The target is the CggR N-terminal DNA binding domain-containing protein from Euryarchaeota.

Target sequence: MIEKVRSEIELMQRHIEVLRTVVAHQPIGIMKLSELLDLPFHRIRYSLRVLEQMGYIRASSSGAVATEQAQDLLANLNTELEAMEKLLESMKQE

Starting binder: MTLKEIDKHFANRWEIFKREKEEAGENFNYESAKEGLAAFEGLFSEIYDELAEELDPDGKDEESEKFYNKADKIVKKYYKKFKKEVEYYEENE

Structure prediction before any mutation:
């Protein structure tokens, strides 16, 4: 249970990091993303596939480009993360 | 696909690039170098698509991660070659 949730949060963290970098540098490809983020190519590739499937990026001839949906996600992200933090704090017993 | 086959594919792409550069001579320019890099990136995409079918796409298991790390080193070796060419011709417009 806990390990699965941690793994999903770590994966979400990477997807968000990749997405923010695409927004900042678009159009951008896997190799440049790997350099900027210091992540292996296959993990960058996987994150881009997930983000594309969710509608947050699209492919172009010059690399990945962020969609309008990505702007909506990132604009609301801090609020959603703060809500998650409150849930996690409520689980502590100290 | 094996690491030797991966290296052979990229080595061949690099030899093609060098041949094209030699044949073009003074006509080889920044756009030519960018096209070479783009062809390399296309080959990378095709190979890693095949790897994702054979291995865990995110490299979650130890064997997949080890294979990807070795493949990444091969790719980086050739990427540096193509990137140097693009940078050279960018500076010498």
């Amino acid at each position: 249970m806990i390990e699965k949730v941690r793994s999903e949060i770590e994966l979400m963290q990477r997807h968000i990091e990749v997405l923010r970098t695409v927004v900042a540098h678009q159009p951008i490809g896997i190799m440049k993303l790997s350099e900027l983020l210091d992540l292996p190519f296959h993990r960058i590739r996987y994150s881009l596939r997930v983000l594309e499937q969710m509608g947050y990026i699209r492919a172009s001839s010059s690399g990945a480009v962020a969609t309008e949906q990505a702007q909506d996600l990132l604009a609301n992200l801090n609020t959603e993360l703060e809500a998650m933090e409150k849930l996690l704090e409520s689980m502590k017993q100290e | 696909m094996t690491l030797k086959e991966i290296d052979k594919h990229f080595a061949n792409r690099w030899e093609i690039f060098k041949r094209e550069k030699e044949e073009a001579g003074e006509n080889f320019n920044y756009e030519s170098a960018k096209e070479g890099l783009a062809a390399f990136e296309g080959l990378f995409s095709e190979i890693y698509d095949e790897l994702a079918e054979e291995l865990d796409p995110d490299g979650k298991d130890e064997e997949s991660e080890k294979f990807y790390n070795k493949a990444d080193k091969i790719v980086k070796k050739y990427y540096k070659k193509f990137k140097k060419e693009v940078e050279y011709y960018e500076e010498n417009e």

All structures and outcomes here are computed, not measured, so real binding may differ.

Round 1 changes binder aspartate 72 to asparagine, in helix 3, where the aspartate rests on target Phe41 and hydrogen bonds to its backbone. The replacement is predicted to be helpful, and this design becomes the parent. Asn72 stays on Phe41 but bonds to target His42 instead, while binder Val75 and Tyr79 reach target Met31 and Glu35, respectively. A small neutral amide probably suits this aromatic patch better than a charge.

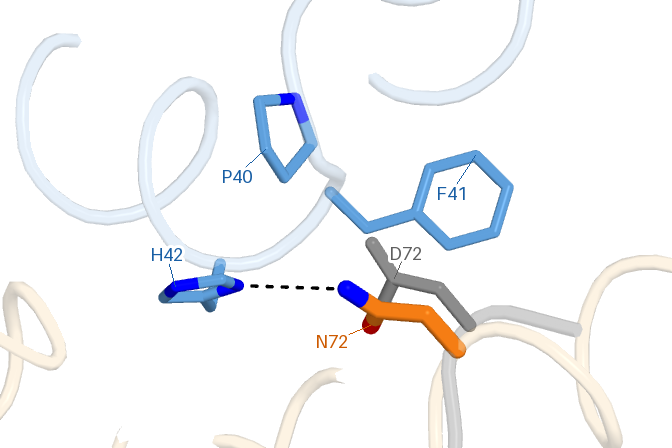
Aspartate 72 to asparagine near target Pro40, Phe41 and His42, with the old side chain gray, the new one orange and target residues blue. The close-ups each come from a single predicted structure, whose polar contacts are dashed; a bond that most other predictions lack is treated as absent in the text.

Round 2 tries tyrosine 79 to methionine. This helix 3 tyrosine lies against target Met31 and Glu35, hydrogen bonding to the latter. The change is predicted to be very harmful. Met79 touches Met31 and Phe41 but leaves Glu35, suggesting that hydrophobic contact cannot stand in for the ring and its hydroxyl.

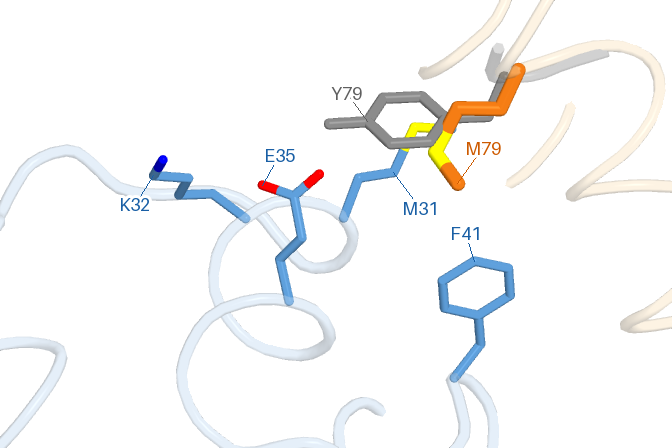
Tyrosine 79 to methionine, with target Met31, Lys32, Glu35 and Phe41.

In round 3, proline 57 to valine alters a binder loop residue that leans on target Tyr46. The prediction is a large loss. Valine still touches Tyr46, but binder Glu41 loses target Met31 and Tyr79 loses packing against Glu35. Proline's rigidity may hold the loop in a shape that seats the whole binder.

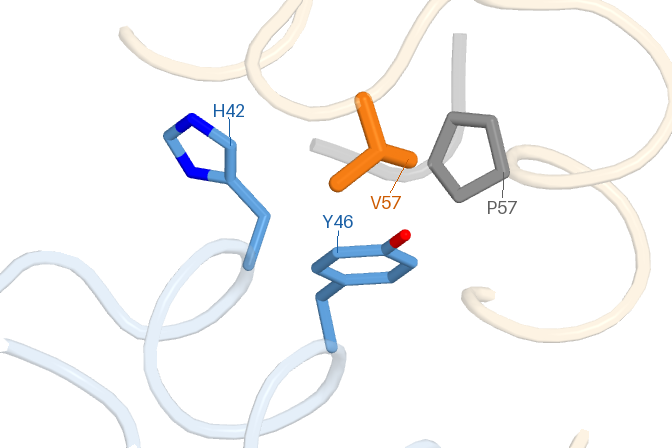
Proline 57 to valine beside target His42 and Tyr46.

Round 4 takes asparagine 72 to histidine, at the binder's contact with target Phe41 and His42. This is predicted to be harmful. His72 touches Pro40 and Phe41 and bonds to the Phe41 backbone, but the His42 bond goes, as does Tyr79's hold on Glu35. The larger ring may nudge helix 3 out of place.

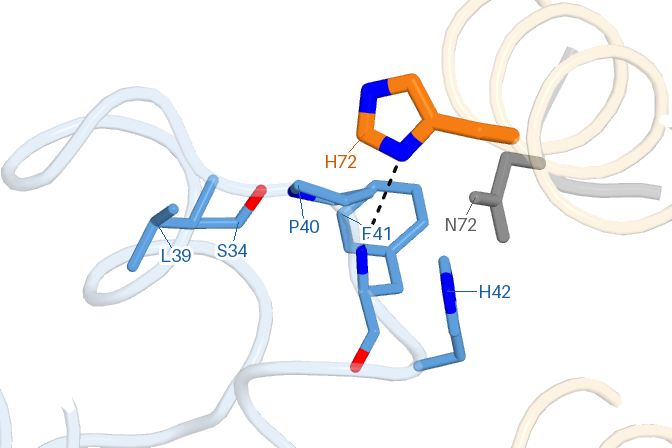
Asparagine 72 to histidine, with target Pro40, Phe41 and His42.

Round 5 changes lysine 83 to glycine, where helix 3 forms a salt bridge with target Glu35. The replacement is predicted to be harmless, though no gain, so the parent keeps its lysine. Glycine makes no lasting target contact, while binder Glu41 gains hydrogen bonds to the backbone of target Ile30 and Met31. The bridge seems dispensable, or those bonds compensate.

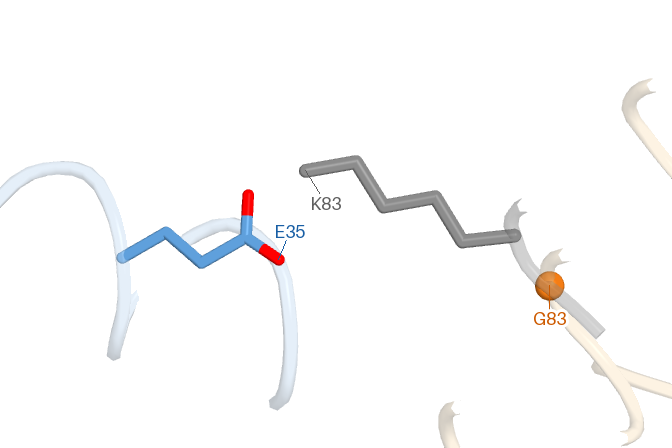
Lysine 83 to glycine near target Glu35.

Round 6 is tyrosine 68 to phenylalanine, at a helix 3 position that sits against target His42. The model predicts a very harmful effect. Phe68 keeps that contact, yet the binder's loop loses target Tyr46 and the salt bridge from Asp58 to target Arg14. The hydroxyl may help position the loop, although its target contacts do not show how.

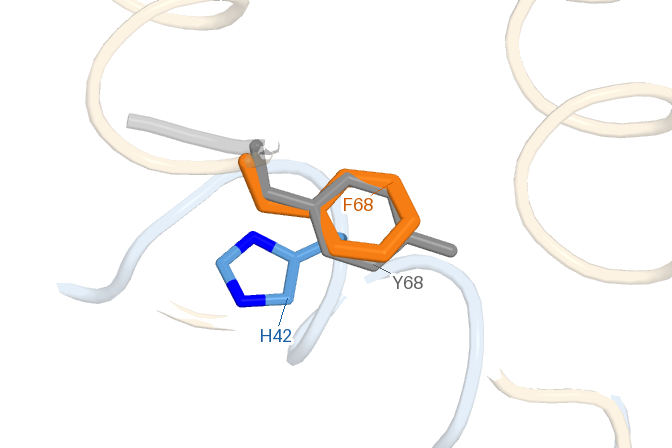
Tyrosine 68 to phenylalanine next to target His42.

For round 7, the replacement is asparagine 72 to phenylalanine, again where the amide meets target Phe41 and His42. It comes out as harmful in the prediction. Phe72 lies on Pro40 and Phe41 but cannot hydrogen bond to His42, and Tyr79's bond to Glu35 also disappears. As with histidine, bulk seems a poor trade for a compact polar group.

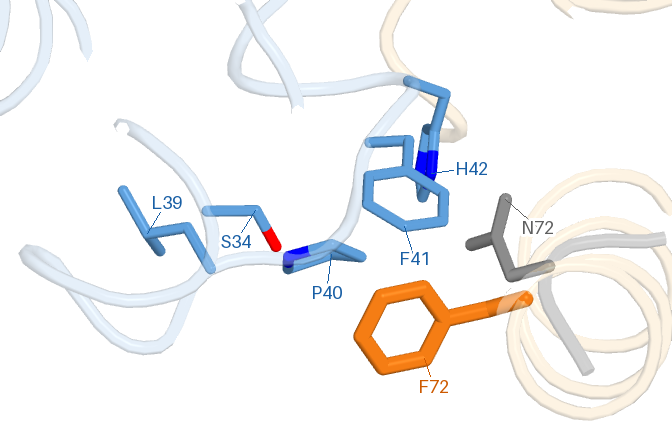
Asparagine 72 to phenylalanine, with target Pro40, Phe41 and His42.

Round 8 tests tyrosine 68 to lysine, swapping the ring on target His42 for a flexible, charged chain. Considerable harm is predicted. Lysine still reaches His42, but binder Asp58 loses target Arg14 and Tyr46. Simply touching His42 appears insufficient.

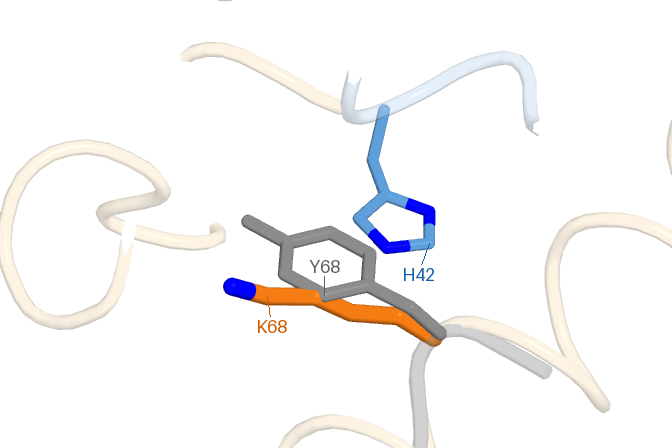
Tyrosine 68 to lysine beside target His42.

Round 9 revisits that contact with target His42 through tyrosine 68 to valine. This is predicted to be very harmful. The model cannot place the binder reliably, so there are no contacts to interpret. Valine's short reach and low helix preference could both contribute.

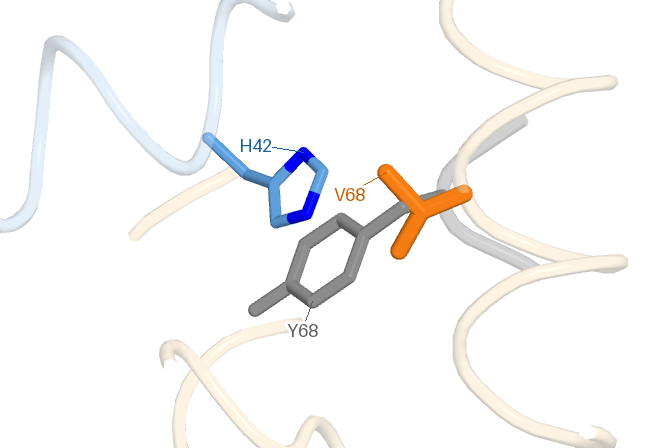
Tyrosine 68 to valine, shown with target His42.

In round 10, asparagine 72 to methionine replaces the amide that touches target Phe41 and bonds to His42. The predicted effect is severely harmful, and no trustworthy binding arrangement emerges. A long nonpolar chain fits the pattern of larger residues faring poorly here, though why it does worse than the rings is unclear.

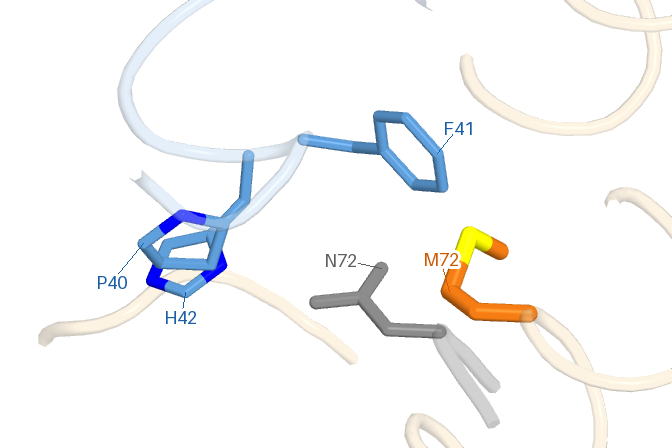
Asparagine 72 to methionine near target Pro40, Phe41 and His42.

Round 11 changes aspartate 49 to asparagine in binder helix 2, where the aspartate forms salt bridges with target Arg45 and Arg49. The swap is predicted to be harmless and, bringing no advantage, is not kept. Asn49 hydrogen bonds to Arg45, so a neutral polar partner may be enough.

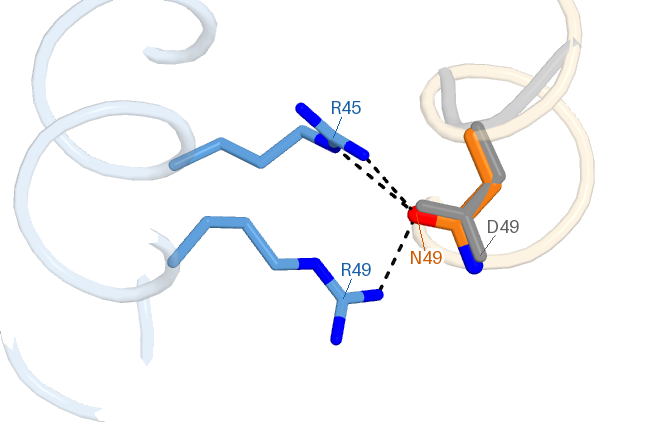
Aspartate 49 to asparagine, with target Arg45 and Arg49.

Round 12 tries glutamate 41 to tyrosine, at a helix 2 residue lying against target Met31. A harmful result is predicted. The tyrosine also touches Met31, but binder Val75 loses that residue and Tyr79 loses Glu35. The ring may disturb how helices 2 and 3 share this patch.

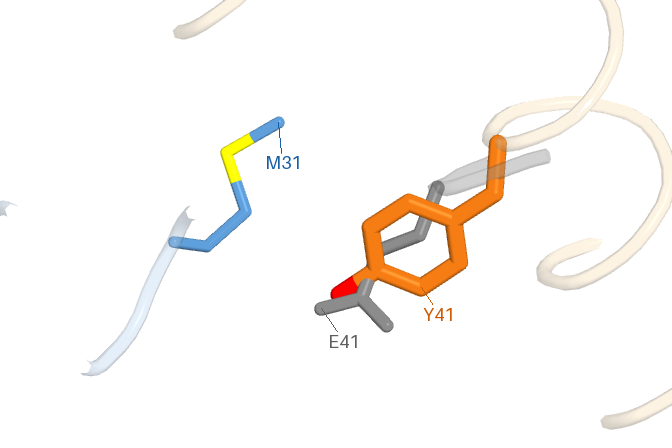
Glutamate 41 to tyrosine next to target Met31.

Round 13 takes tyrosine 68 to serine, shrinking the binder's side chain on target His42. This is expected to be very harmful. Serine keeps the contact, but Asp58 again loses target Arg14. Since neither a bare ring nor a small hydroxyl group substitutes, the position probably needs the whole tyrosine.

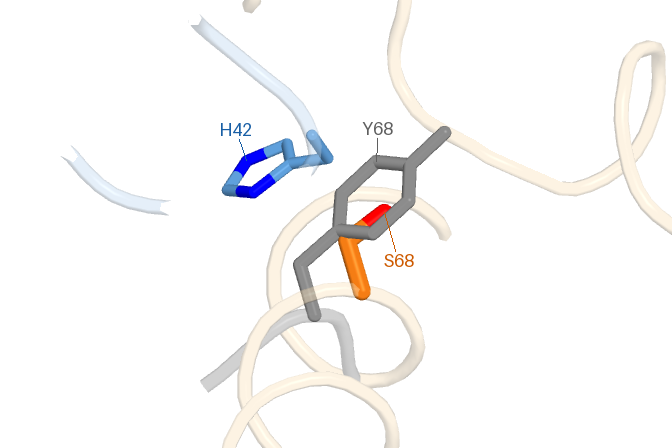
Tyrosine 68 to serine beside target His42.

Round 14 is serine 45 to phenylalanine, in helix 2, where the serine only grazes target Arg49. The replacement is predicted to be helpful and gives a new parent. Phe45 nestles among target Ile30, Arg45, Leu48 and Arg49, while binder Glu41 gains contact with Gly29 and Ile30 and a bond to the Met31 backbone. The ring likely fills an underused hollow lined by hydrophobic residues and the nonpolar stems of the arginines.

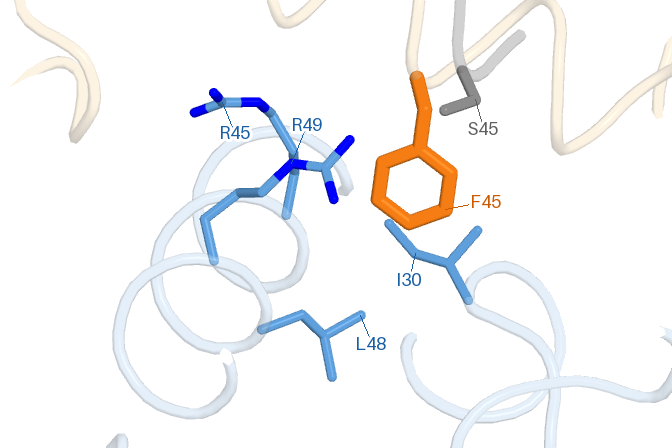
Serine 45 to phenylalanine, with target Ile30, Arg45, Leu48 and Arg49.

Round 15 changes tyrosine 48 to arginine, at a helix 2 ring that rests on target His42 and Arg45. Against the new parent, it is predicted to be very harmful, leaving no dependable model of the complex. Lost ring packing and repulsion from the target's arginines are plausible causes.

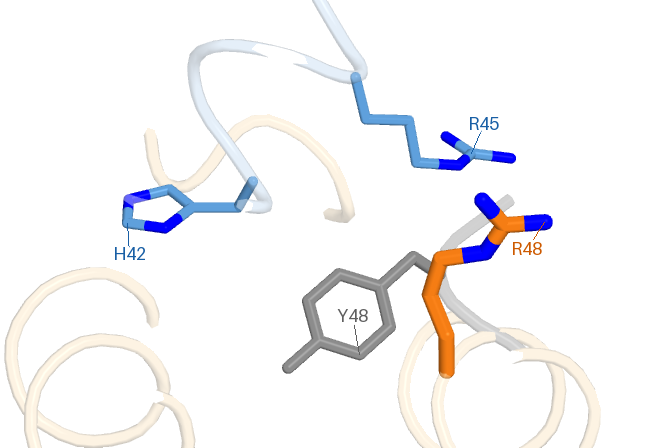
Tyrosine 48 to arginine near target His42 and Arg45.

In round 16, phenylalanine 40 to tyrosine adds a hydroxyl to a helix 2 ring in contact with target Met31. The prediction marks it as strongly harmful. Tyr40 hardly reaches Met31, and binder Phe45 slips off target Leu48 and Arg49. The hydroxyl may be too large or too polar for this spot, shifting the helix.

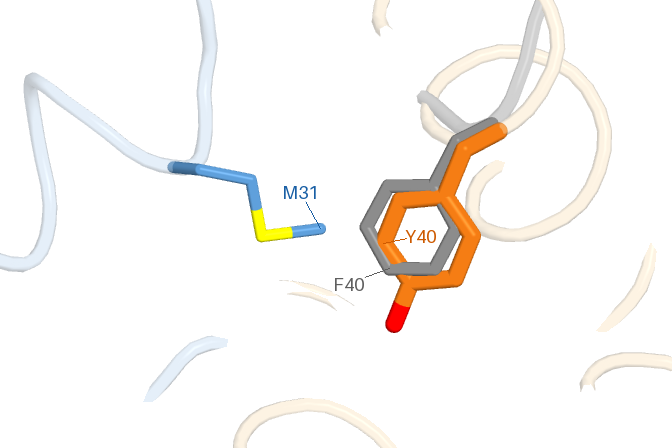
Phenylalanine 40 to tyrosine beside target Met31.

The best design is the one from round 14, carrying aspartate 72 to asparagine and serine 45 to phenylalanine. It is predicted to be far better than the start, with a confidently modelled interface.

Final binder: MTLKEIDKHFANRWEIFKREKEEAGENFNYESAKEGLAAFEGLFFEIYDELAEELDPDGKDEESEKFYNKANKIVKKYYKKFKKEVEYYEENE

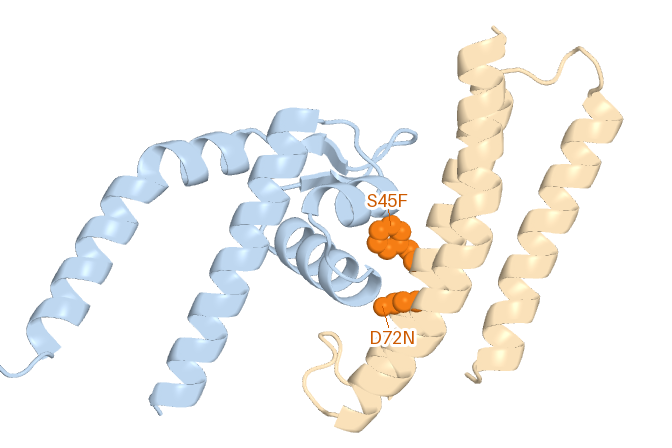
The whole final complex, with the target pale blue, the binder pale orange and side chains that differ from the start as orange spheres.

For this target, the predictions favor aromatic packing from helix 2: Phe40 on target Met31, Phe45 between target Ile30 and Leu48, and Tyr48 on target His42 and Arg45. Binder Phe44, never varied, also covers target Ile30, Met31, Phe41 and Arg45. On helix 3, they favor Tyr68 against His42, a compact neutral amide at 72 bonding to His42, and Tyr79 spanning Met31 and Glu35. In the loop, Pro57 is preferred against target Tyr46, beside the untested Asp58 and its bridge to Arg14.

The salt bridges from binder Asp49 and Lys83 each look optional. What the predictions discourage is a hydroxyl on ring 40, tyrosine at 41, positive charge at 48, bulk at 72, and giving up Pro57, Tyr68 or Tyr79, even for a residue that still touches the target.